# Shaping a nanobody against the CPZ-55 prophage protein

The target is the CPZ-55 prophage protein from Escherichia, possibly a single domain of it. Its site is a helical surface that mixes aromatic and aliphatic side chains with polar and charged ones.

Target sequence: MLALRVVFGIARTVAERVSDLKHSPLSEQPLKRQMLRLWAEYSLGTINRLIAGKLKDGSSLHECSPDEKEFVKRLKLIRADIHSQLASVGCDLED

Starting nanobody (VHH): QVQLQQSGGGLVQAGGSLRLSCAASGRFFRVLNMGWFRQAPGKEREFVGGISAPPGSTTYADSVRGRFTISRDDAKATVYLQMNSLKPEDTAVYYCATNLATPDLRYEEDYLIWGQGTQVTVSS

Backbone model:
Amino acid sequence: MLALRVVFGIARTVAERVSDLKHSPLSEQPLKRQMLRLWAEYSLGTINRLIAGKLKDGSSLHECSPDEKEFVKRLKLIRADIHSQLASVGCDLED
Amino acid sequence: QVQLQQSGGGLVQAGGSLRLSCAASGRFFRVLNMGWFRQAPGKEREFVGGISAPPGSTTYADSVRGRFTISRDDAKATVYLQMNSLKPEDTAVYYCATNLATPDLRYEEDYLIWGQGTQVTVSS
């Protein structure tokens, strides 16, 4: 499924960029953190739009098909993991 | 959200040059990877080249390497495809697209937002 491929790509990229930031010289870390924060804002926004798209057309999770409910649950789990990884390097974005 | 508006293109004689532009809306341009693809009539869409978010590494398909150059202007939120030494086989509709995350720019399925396309026709 195309949407899952993109979201998994985001999750992989977060892991790679968080690891890169942690292993970077201290002089490079502030800019890398700033860029990661901006990129993460866009990426989480994309995930949130995908989640909201399943909910905004008048349906709720309990009214969705089992496949759609599982899809949304996977997105929410990936989103939570992304937030956890971002927090580990000071890139909290929940507000 | 990002929207892409393409410009440039047209008819040019073989050996000529054209420059295509792809302007992105919104404030996220500088963290996005950008790619160029093309589709000739009756053929599958193929990767032409891409440029990563700054510092801006470029990658090109073998068929265009040395003739095409991709650059980005962060102040104008615009990516350019400079096409030199054009050949009739370069005739196609050219698309720009944004790649959110993946370091390998060549895979079409990793691009979420696409421009509307612009026709390039190279006469012999």

Residues are numbered sequentially along each chain, not by an antibody scheme. At the start, the binder's CDR1 loop lies against target L38, W39, E41 and Y42, while CDR3 spans from target R5 and V6 across to S43. All structures here, and all verdicts on binding, come from computation rather than measurement.

## Candidate 1

Q: Assess whether the binder replacements V31→I and A101→N damage predicted binding.

A: They do; predicted binding suffers, and the starting design remains the running best. V31 in CDR1 rests against target L38 and W39, and A101 in CDR3 makes a backbone hydrogen bond to target T13. Both new side chains are larger, so crowding is plausible, but the candidate cannot be placed reliably on the target and neither replacement can be singled out.

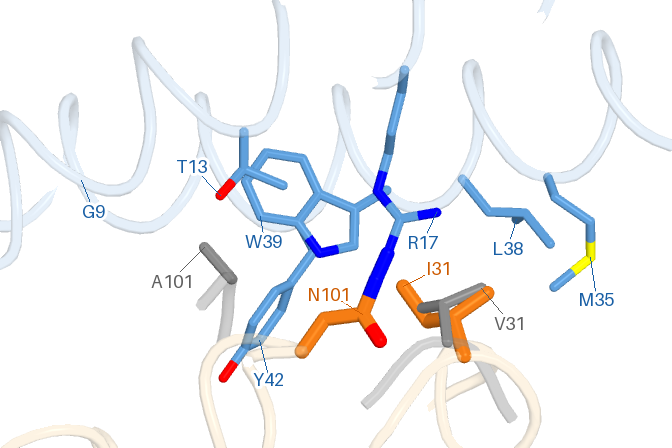
V31→I and A101→N near target T13, L38 and W39, with old side chains gray, new ones orange and target residues blue. In every panel, a dashed line is a polar contact in that particular model; a bond that most other predictions lack is treated as absent in the text.

## Candidate 2

Q: Tell me whether L100→M with T102→A affects how the binder binds the target.

A: It seems to: predicted binding improves, and both CDR3 replacements carry forward. M100 keeps leucine's contacts with target I10, Y42 and S43 and the backbone hydrogen bond to W39, and also reaches T46. A102 gives up a marginal touch on target T13. Elsewhere, binder R30 settles against target M35, while binder E109 loses its salt bridge to target R5. The longer, more flexible methionine may fit better, although the credit belongs to the pair.

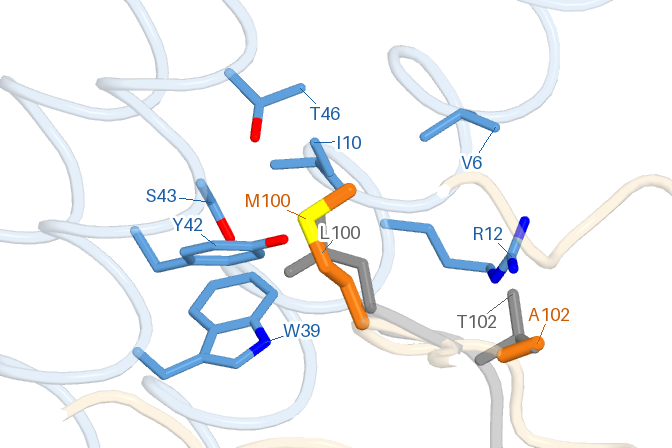
L100→M and T102→A, with target I10, W39, Y42, S43 and T46.

## Candidate 3

Q: If R30→N were made, would binding to the target suffer?

A: Yes, binding is predicted to suffer, so R30 stays. This CDR1 arginine lies against target M35, whereas asparagine finds no lasting contact. Binder Q1 gains a hydrogen bond to target R49 and binder E109 recovers its salt bridge, without making up the loss. Arginine's long hydrocarbon stem probably supplies packing that a short amide cannot.

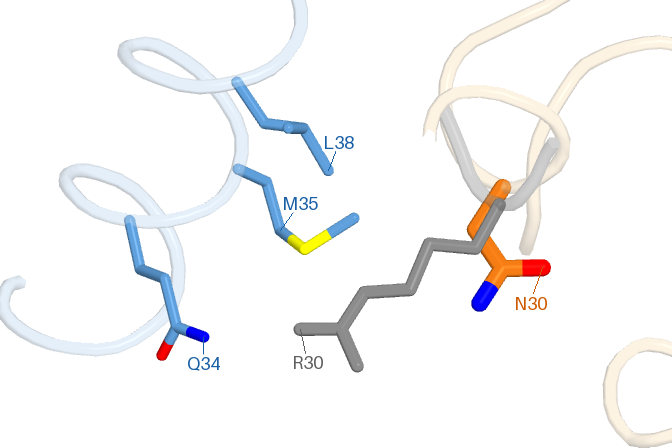
R30→N beside target Q34, M35 and L38.

## Candidate 4

Q: Imagine a binder that differs from the running best only by L32→S and D110→N. How would its affinity compare?

A: Its predicted affinity is far lower, and both replacements are dropped. In the running best, L32 in CDR1 meets target Y42, and D110 in CDR3 forms a salt bridge with target R5. Serine removes hydrophobic surface and asparagine removes the negative charge. Either could matter, but there is no trustworthy model of the new complex to inspect.

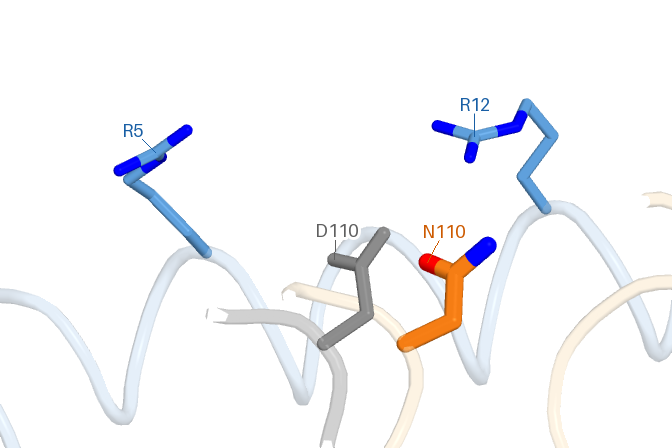
D110→N with target R5 and R12.

## Candidate 5

Q: Might the variant with L32→F and P103→L be expected to bind more poorly?

A: Yes, much poorer binding is expected, and the running best stands. L32 contacts target Y42, while P103 in CDR3 only grazes target R12. Phenylalanine may be too bulky beside the tyrosine, or losing proline's rigidity may loosen the loop. With the bound arrangement uncertain, both remain guesses.

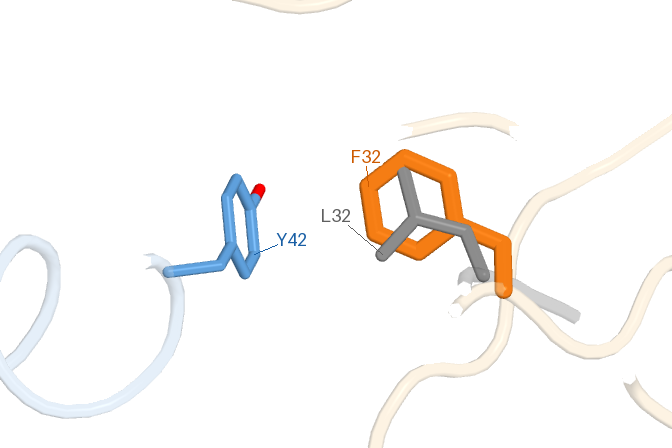
L32→F beside target Y42.

## Candidate 6

Q: Assess whether L112→I damages binding to the target.

A: It does; computed binding suffers, and L112 is retained. This CDR3 leucine sits against target V6. Isoleucine keeps that contact and adds target L61, so the contacts alone do not explain the decline. Its branch lies closer to the backbone and may suit the loop less well.

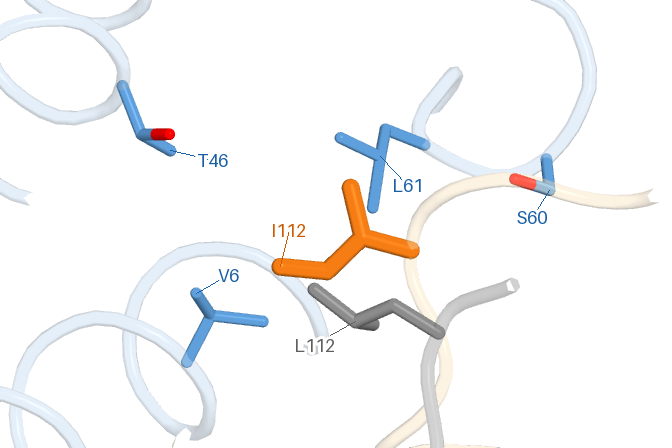
L112→I among target V6, T46, S60 and L61.

## Candidate 7

Q: Tell me whether T98→D affects how the binder binds the target.

A: It doesn't appear to: predicted binding is about the same, and T98 stays. At the base of CDR3, threonine only brushes target Y42, whereas aspartate hydrogen-bonds to it. Binder Q1 also gains a hydrogen bond to target R49. The cost of drawing a carboxylate away from water may cancel these gains.

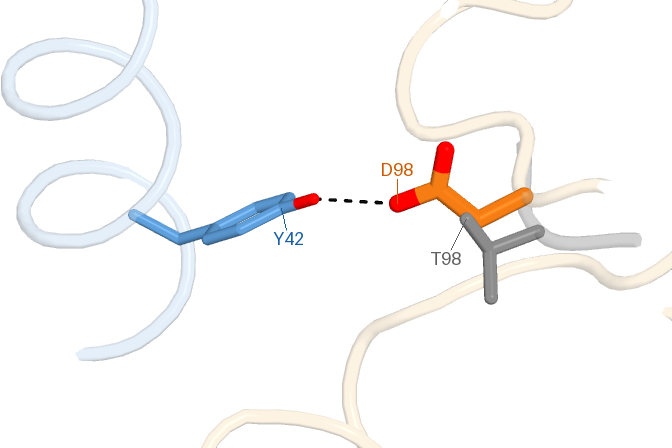
T98→D next to target Y42.

## Candidate 8

Q: If R27→H were made, would binding to the target suffer?

A: Yes, modelled binding suffers, so the running best keeps R27. This CDR1 arginine forms a salt bridge with target E41, while histidine makes only glancing contact with target L38 and E41. Histidine is shorter and mostly uncharged at neutral pH, so losing the charge pair is the likely cause.

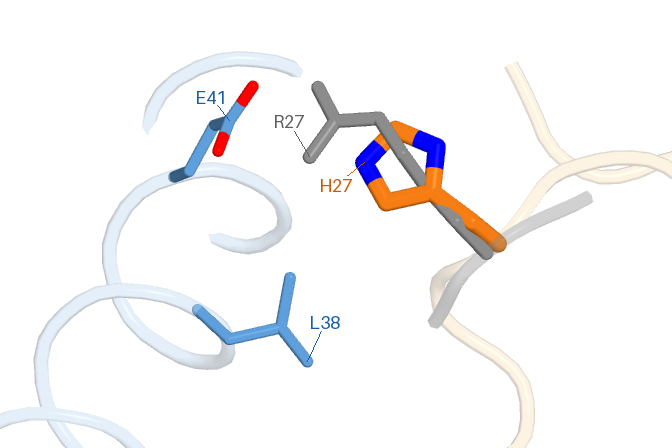
R27→H with target L38 and E41.

## Candidate 9

Q: Imagine a version that differs from the running best only by L112→E. How would its affinity compare?

A: Its computed affinity is lower, and it is set aside. Leucine's packing against target V6 dwindles to a faint touch with glutamate, whose charge is a poor match for valine. Since isoleucine also falls short, this position seems to depend on leucine's shape as well as its hydrophobicity.

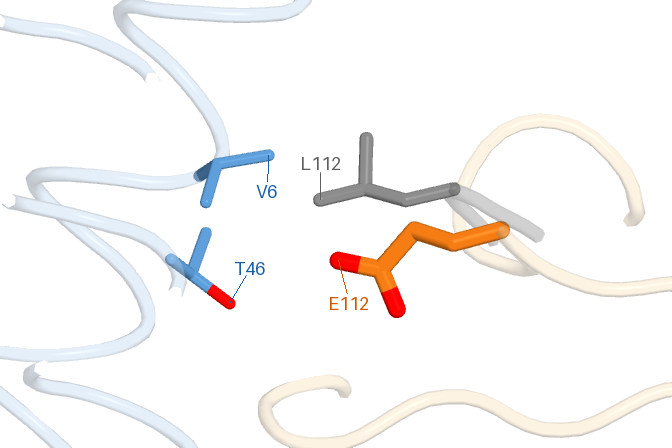
L112→E near target V6 and T46.

## Candidate 10

Q: Might the M100→N variant be expected to bind the target more poorly?

A: No; it is expected to bind better, and it becomes the running best. Asparagine gives up methionine's reach to target T46 but retains the packing with I10 and Y42 and the backbone hydrogen bond to W39. Its contact with target S43 is now a hydrogen bond. This spot is only partly hydrophobic, and giving the serine a polar partner plausibly outweighs the lost packing.

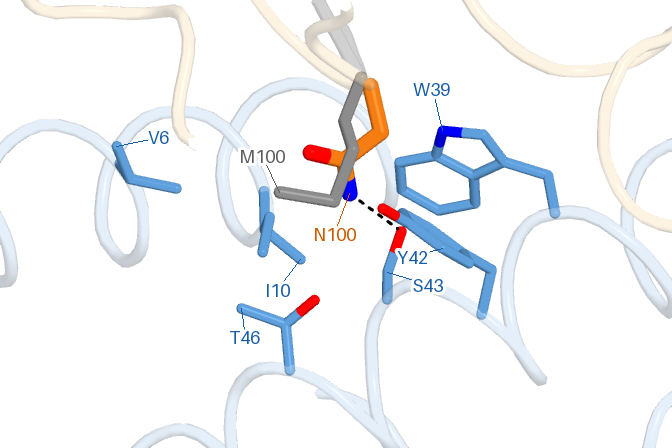
M100→N among target I10, W39, Y42, S43 and T46.

## Candidate 11

Q: Assess whether D110→Y damages binding to the target.

A: It doesn't; predicted binding is stable, though with no gain D110 stays. Tyrosine loses aspartate's salt bridge with target R5 but lies against both R5 and V6. Meanwhile, binder E109 switches from packing against R5 to forming a salt bridge with it. The broad ring and the neighbouring acid may together compensate.

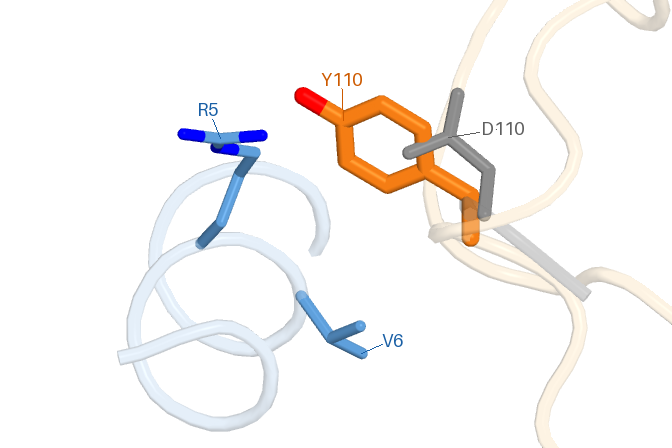
D110→Y beside target R5 and V6.

## Candidate 12

Q: Tell me whether F28→I with N100→V affects how the binder binds the target.

A: It seems to: predicted binding weakens sharply, and neither is kept. F28 in CDR1 nestles against target L38, E41 and Y42, and N100 hydrogen-bonds to target S43. Isoleucine lacks the aromatic face, and valine's side chain cannot hydrogen-bond. No dependable structure emerges, and this pair alone cannot apportion the loss.

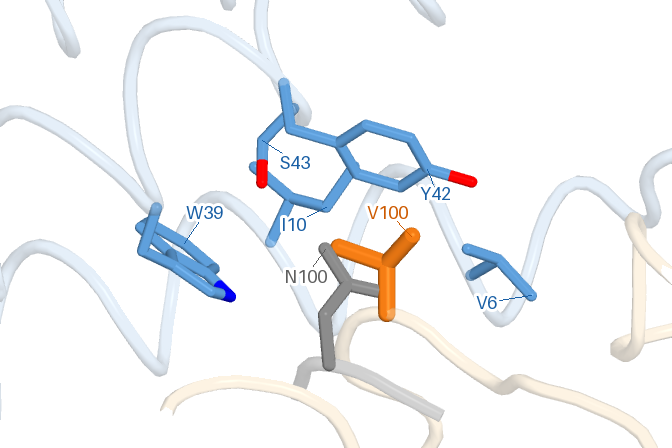
N100→V with target I10, W39, Y42 and S43.

## Candidate 13

Q: If P54→F were made, would binding to the target suffer?

A: No, it is predicted to hold steady, and the running best is unchanged. P54 in CDR2 has no persistent contact with the target, and even phenylalanine only skims target L31. The position appears too peripheral for a large hydrophobic group to bury much surface.

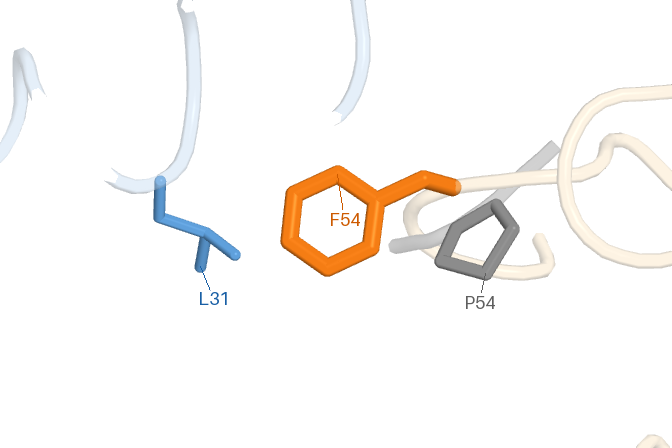
P54→F near target L31.

## Candidate 14

Q: Imagine the running best altered only by F28→I and R30→L. How would its affinity compare?

A: Its modelled affinity is far lower, so both are discarded. F28 and R30 together cover target M35, L38, E41 and Y42, and shorter, branched side chains may not span that stretch of helix. The new contacts cannot be established. F28→I now features in two large predicted losses, which is suggestive, but each has a second replacement.

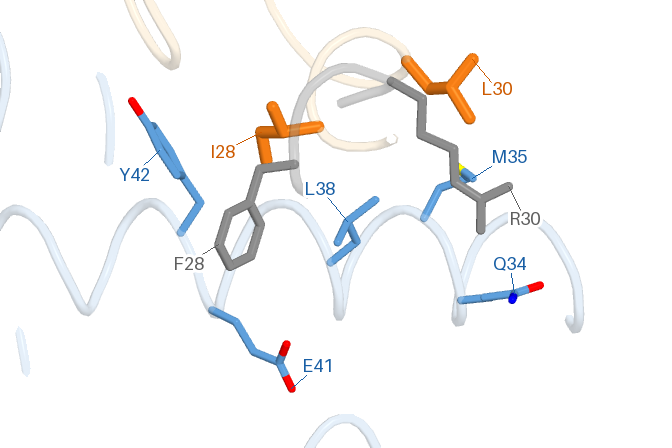
F28→I and R30→L along target M35, L38, E41 and Y42.

## Candidate 15

Q: Might the variant with R27→Q and V31→T be expected to bind more poorly?

A: Yes, far poorer binding is expected, and neither carries forward. Glutamine lacks the charge that pairs R27 with target E41. Threonine resembles valine in shape but brings a hydroxyl to the position facing hydrophobic target L38 and W39. Both could contribute, though the binder's placement is too uncertain to show how.

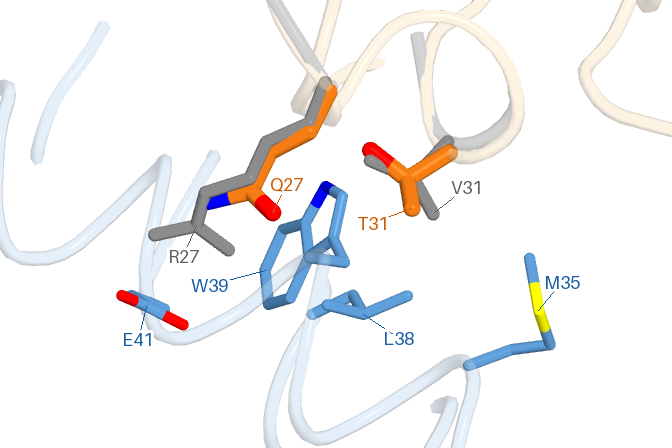
V31→T and R27→Q with target M35, L38, W39 and E41.

## Candidate 16

Q: Assess whether I113→T damages binding to the target.

A: It doesn't; predicted binding improves, and T113 joins the running best. Both side chains, at the end of CDR3, only graze target Y42, so the contacts do not explain the gain. A smaller, more polar residue may be more comfortable at the rim of the interface.

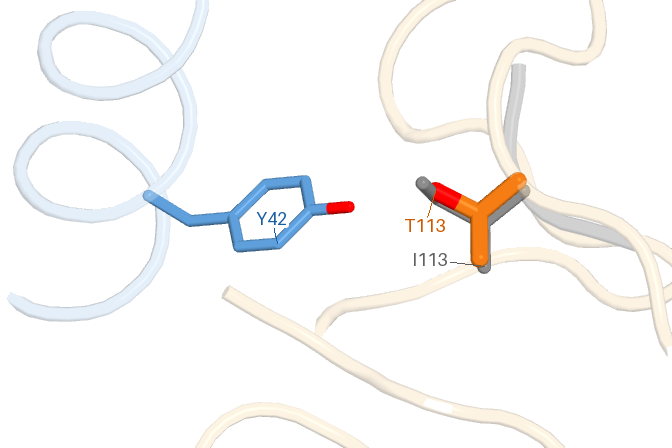
I113→T beside target Y42.

## Candidate 17

Q: Tell me whether D110→S affects how the binder binds the target.

A: It seems to: computed binding weakens, so D110 remains. Serine loses both the salt bridge and the packing with target R5, and scarcely reaches target V6. Binder E109 also loses its packing against R5, while binder A101 gains a backbone hydrogen bond to target T13. The contrast with tyrosine suggests that this position needs either charge or bulk to engage R5, and serine offers neither.

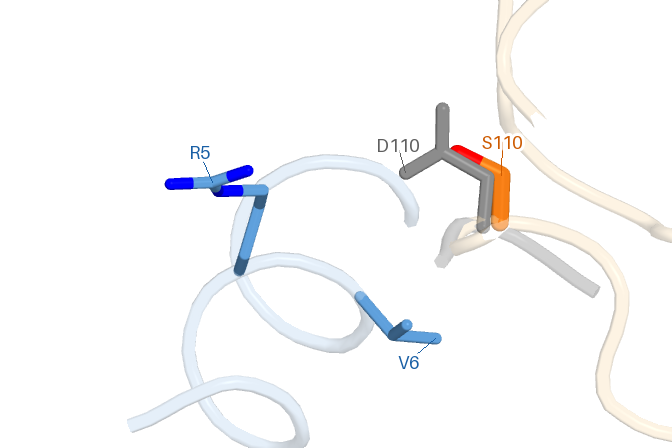
D110→S with target R5 and V6.

## Candidate 18

Q: If F28→I alone were made, would binding to the target suffer?

A: Yes, predicted binding suffers greatly, and F28 stays. Without the ring that lies against target L38, E41 and Y42, the complex can no longer be modelled with confidence. Hydrophobicity alone seems insufficient; the flat, broad shape probably matters. This replacement could account for candidates 12 and 14, leaving the separate effects of N100→V and R30→L unknown.

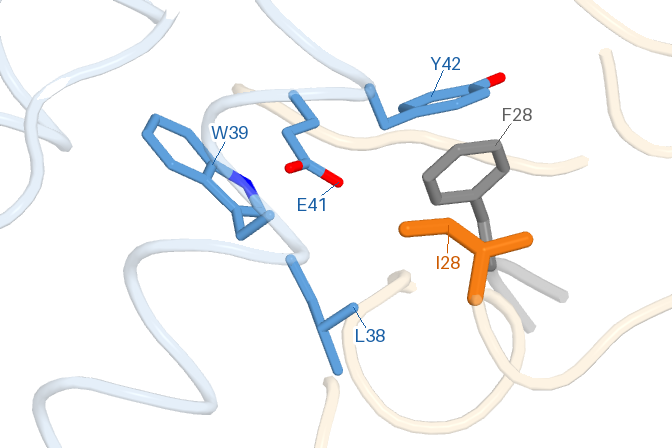
F28→I among target L38, W39, E41 and Y42.

## Candidate 19

Q: Imagine a version that differs from the running best only by R30→Y and T113→I. How would its affinity compare?

A: Its predicted affinity is far lower, and the running best stands. R30 by now lies against both target M35 and L38, whereas tyrosine hardly meets M35. Position 113 still just brushes target Y42, and binder Q1 loses its packing against that tyrosine. T113→I undoes an earlier gain, and a rigid ring at position 30 may follow the helix less well than arginine, but their shares are not separated.

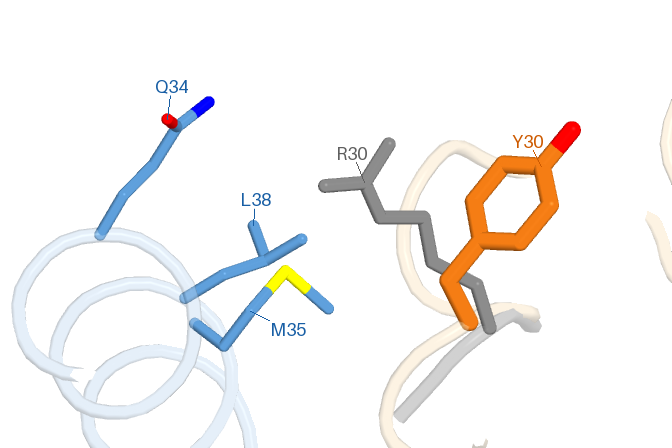
R30→Y beside target Q34, M35 and L38.

## The overall best

The best design is candidate 16. It differs from the start by L100→N (by way of methionine), T102→A and I113→T, all in CDR3. It is predicted to bind far better than the starting nanobody, and its interface is modelled with confidence.

Final sequence: QVQLQQSGGGLVQAGGSLRLSCAASGRFFRVLNMGWFRQAPGKEREFVGGISAPPGSTTYADSVRGRFTISRDDAKATVYLQMNSLKPEDTAVYYCATNNAAPDLRYEEDYLTWGQGTQVTVSS

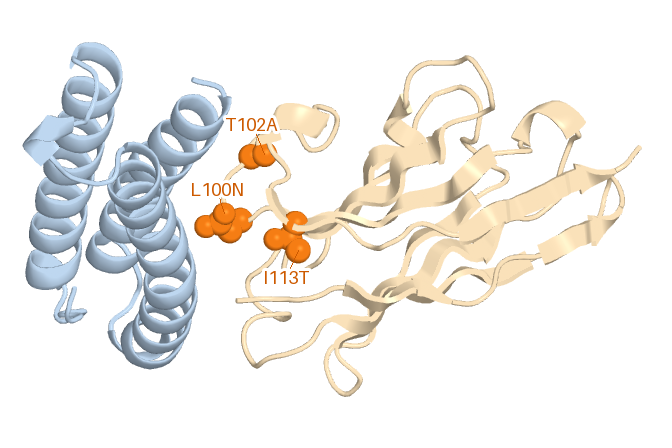
The whole final complex, with the target pale blue, the binder pale orange and the side chains that differ from the start as orange spheres.

## What this target wants from a binder

The predictions favor close packing around target L38, W39 and Y42. In CDR1, that means phenylalanine at 28, arginine at 27 to pair with target E41, and a long, flexible arginine at 30 to lie along target M35 and L38. Binder V31 and L32 add hydrophobic contact, although they are only ever replaced alongside other residues. Framework Q1 and V2 help surround target Y42.

In CDR3, the predictions favor asparagine at 100, which packs against target Y42 while hydrogen-bonding to S43, and leucine at 112 against target V6. Position 110 does best when it engages target R5, through aspartate's charge or, about equally well, tyrosine's ring. Threonine is preferred to isoleucine at 113 for reasons the contacts leave open, and alanine at 102 has no separately established benefit.

The predictions argue against trading the ring at 28 for isoleucine, shortening the arginines at 27 and 30, putting serine at 110, or changing the branching or charge at 112. They are indifferent to an added hydrogen bond from position 98 and to extra bulk at 54. What they favor is keeping the CDR1 packing and the flanking charge pairs intact while giving target S43 a polar partner.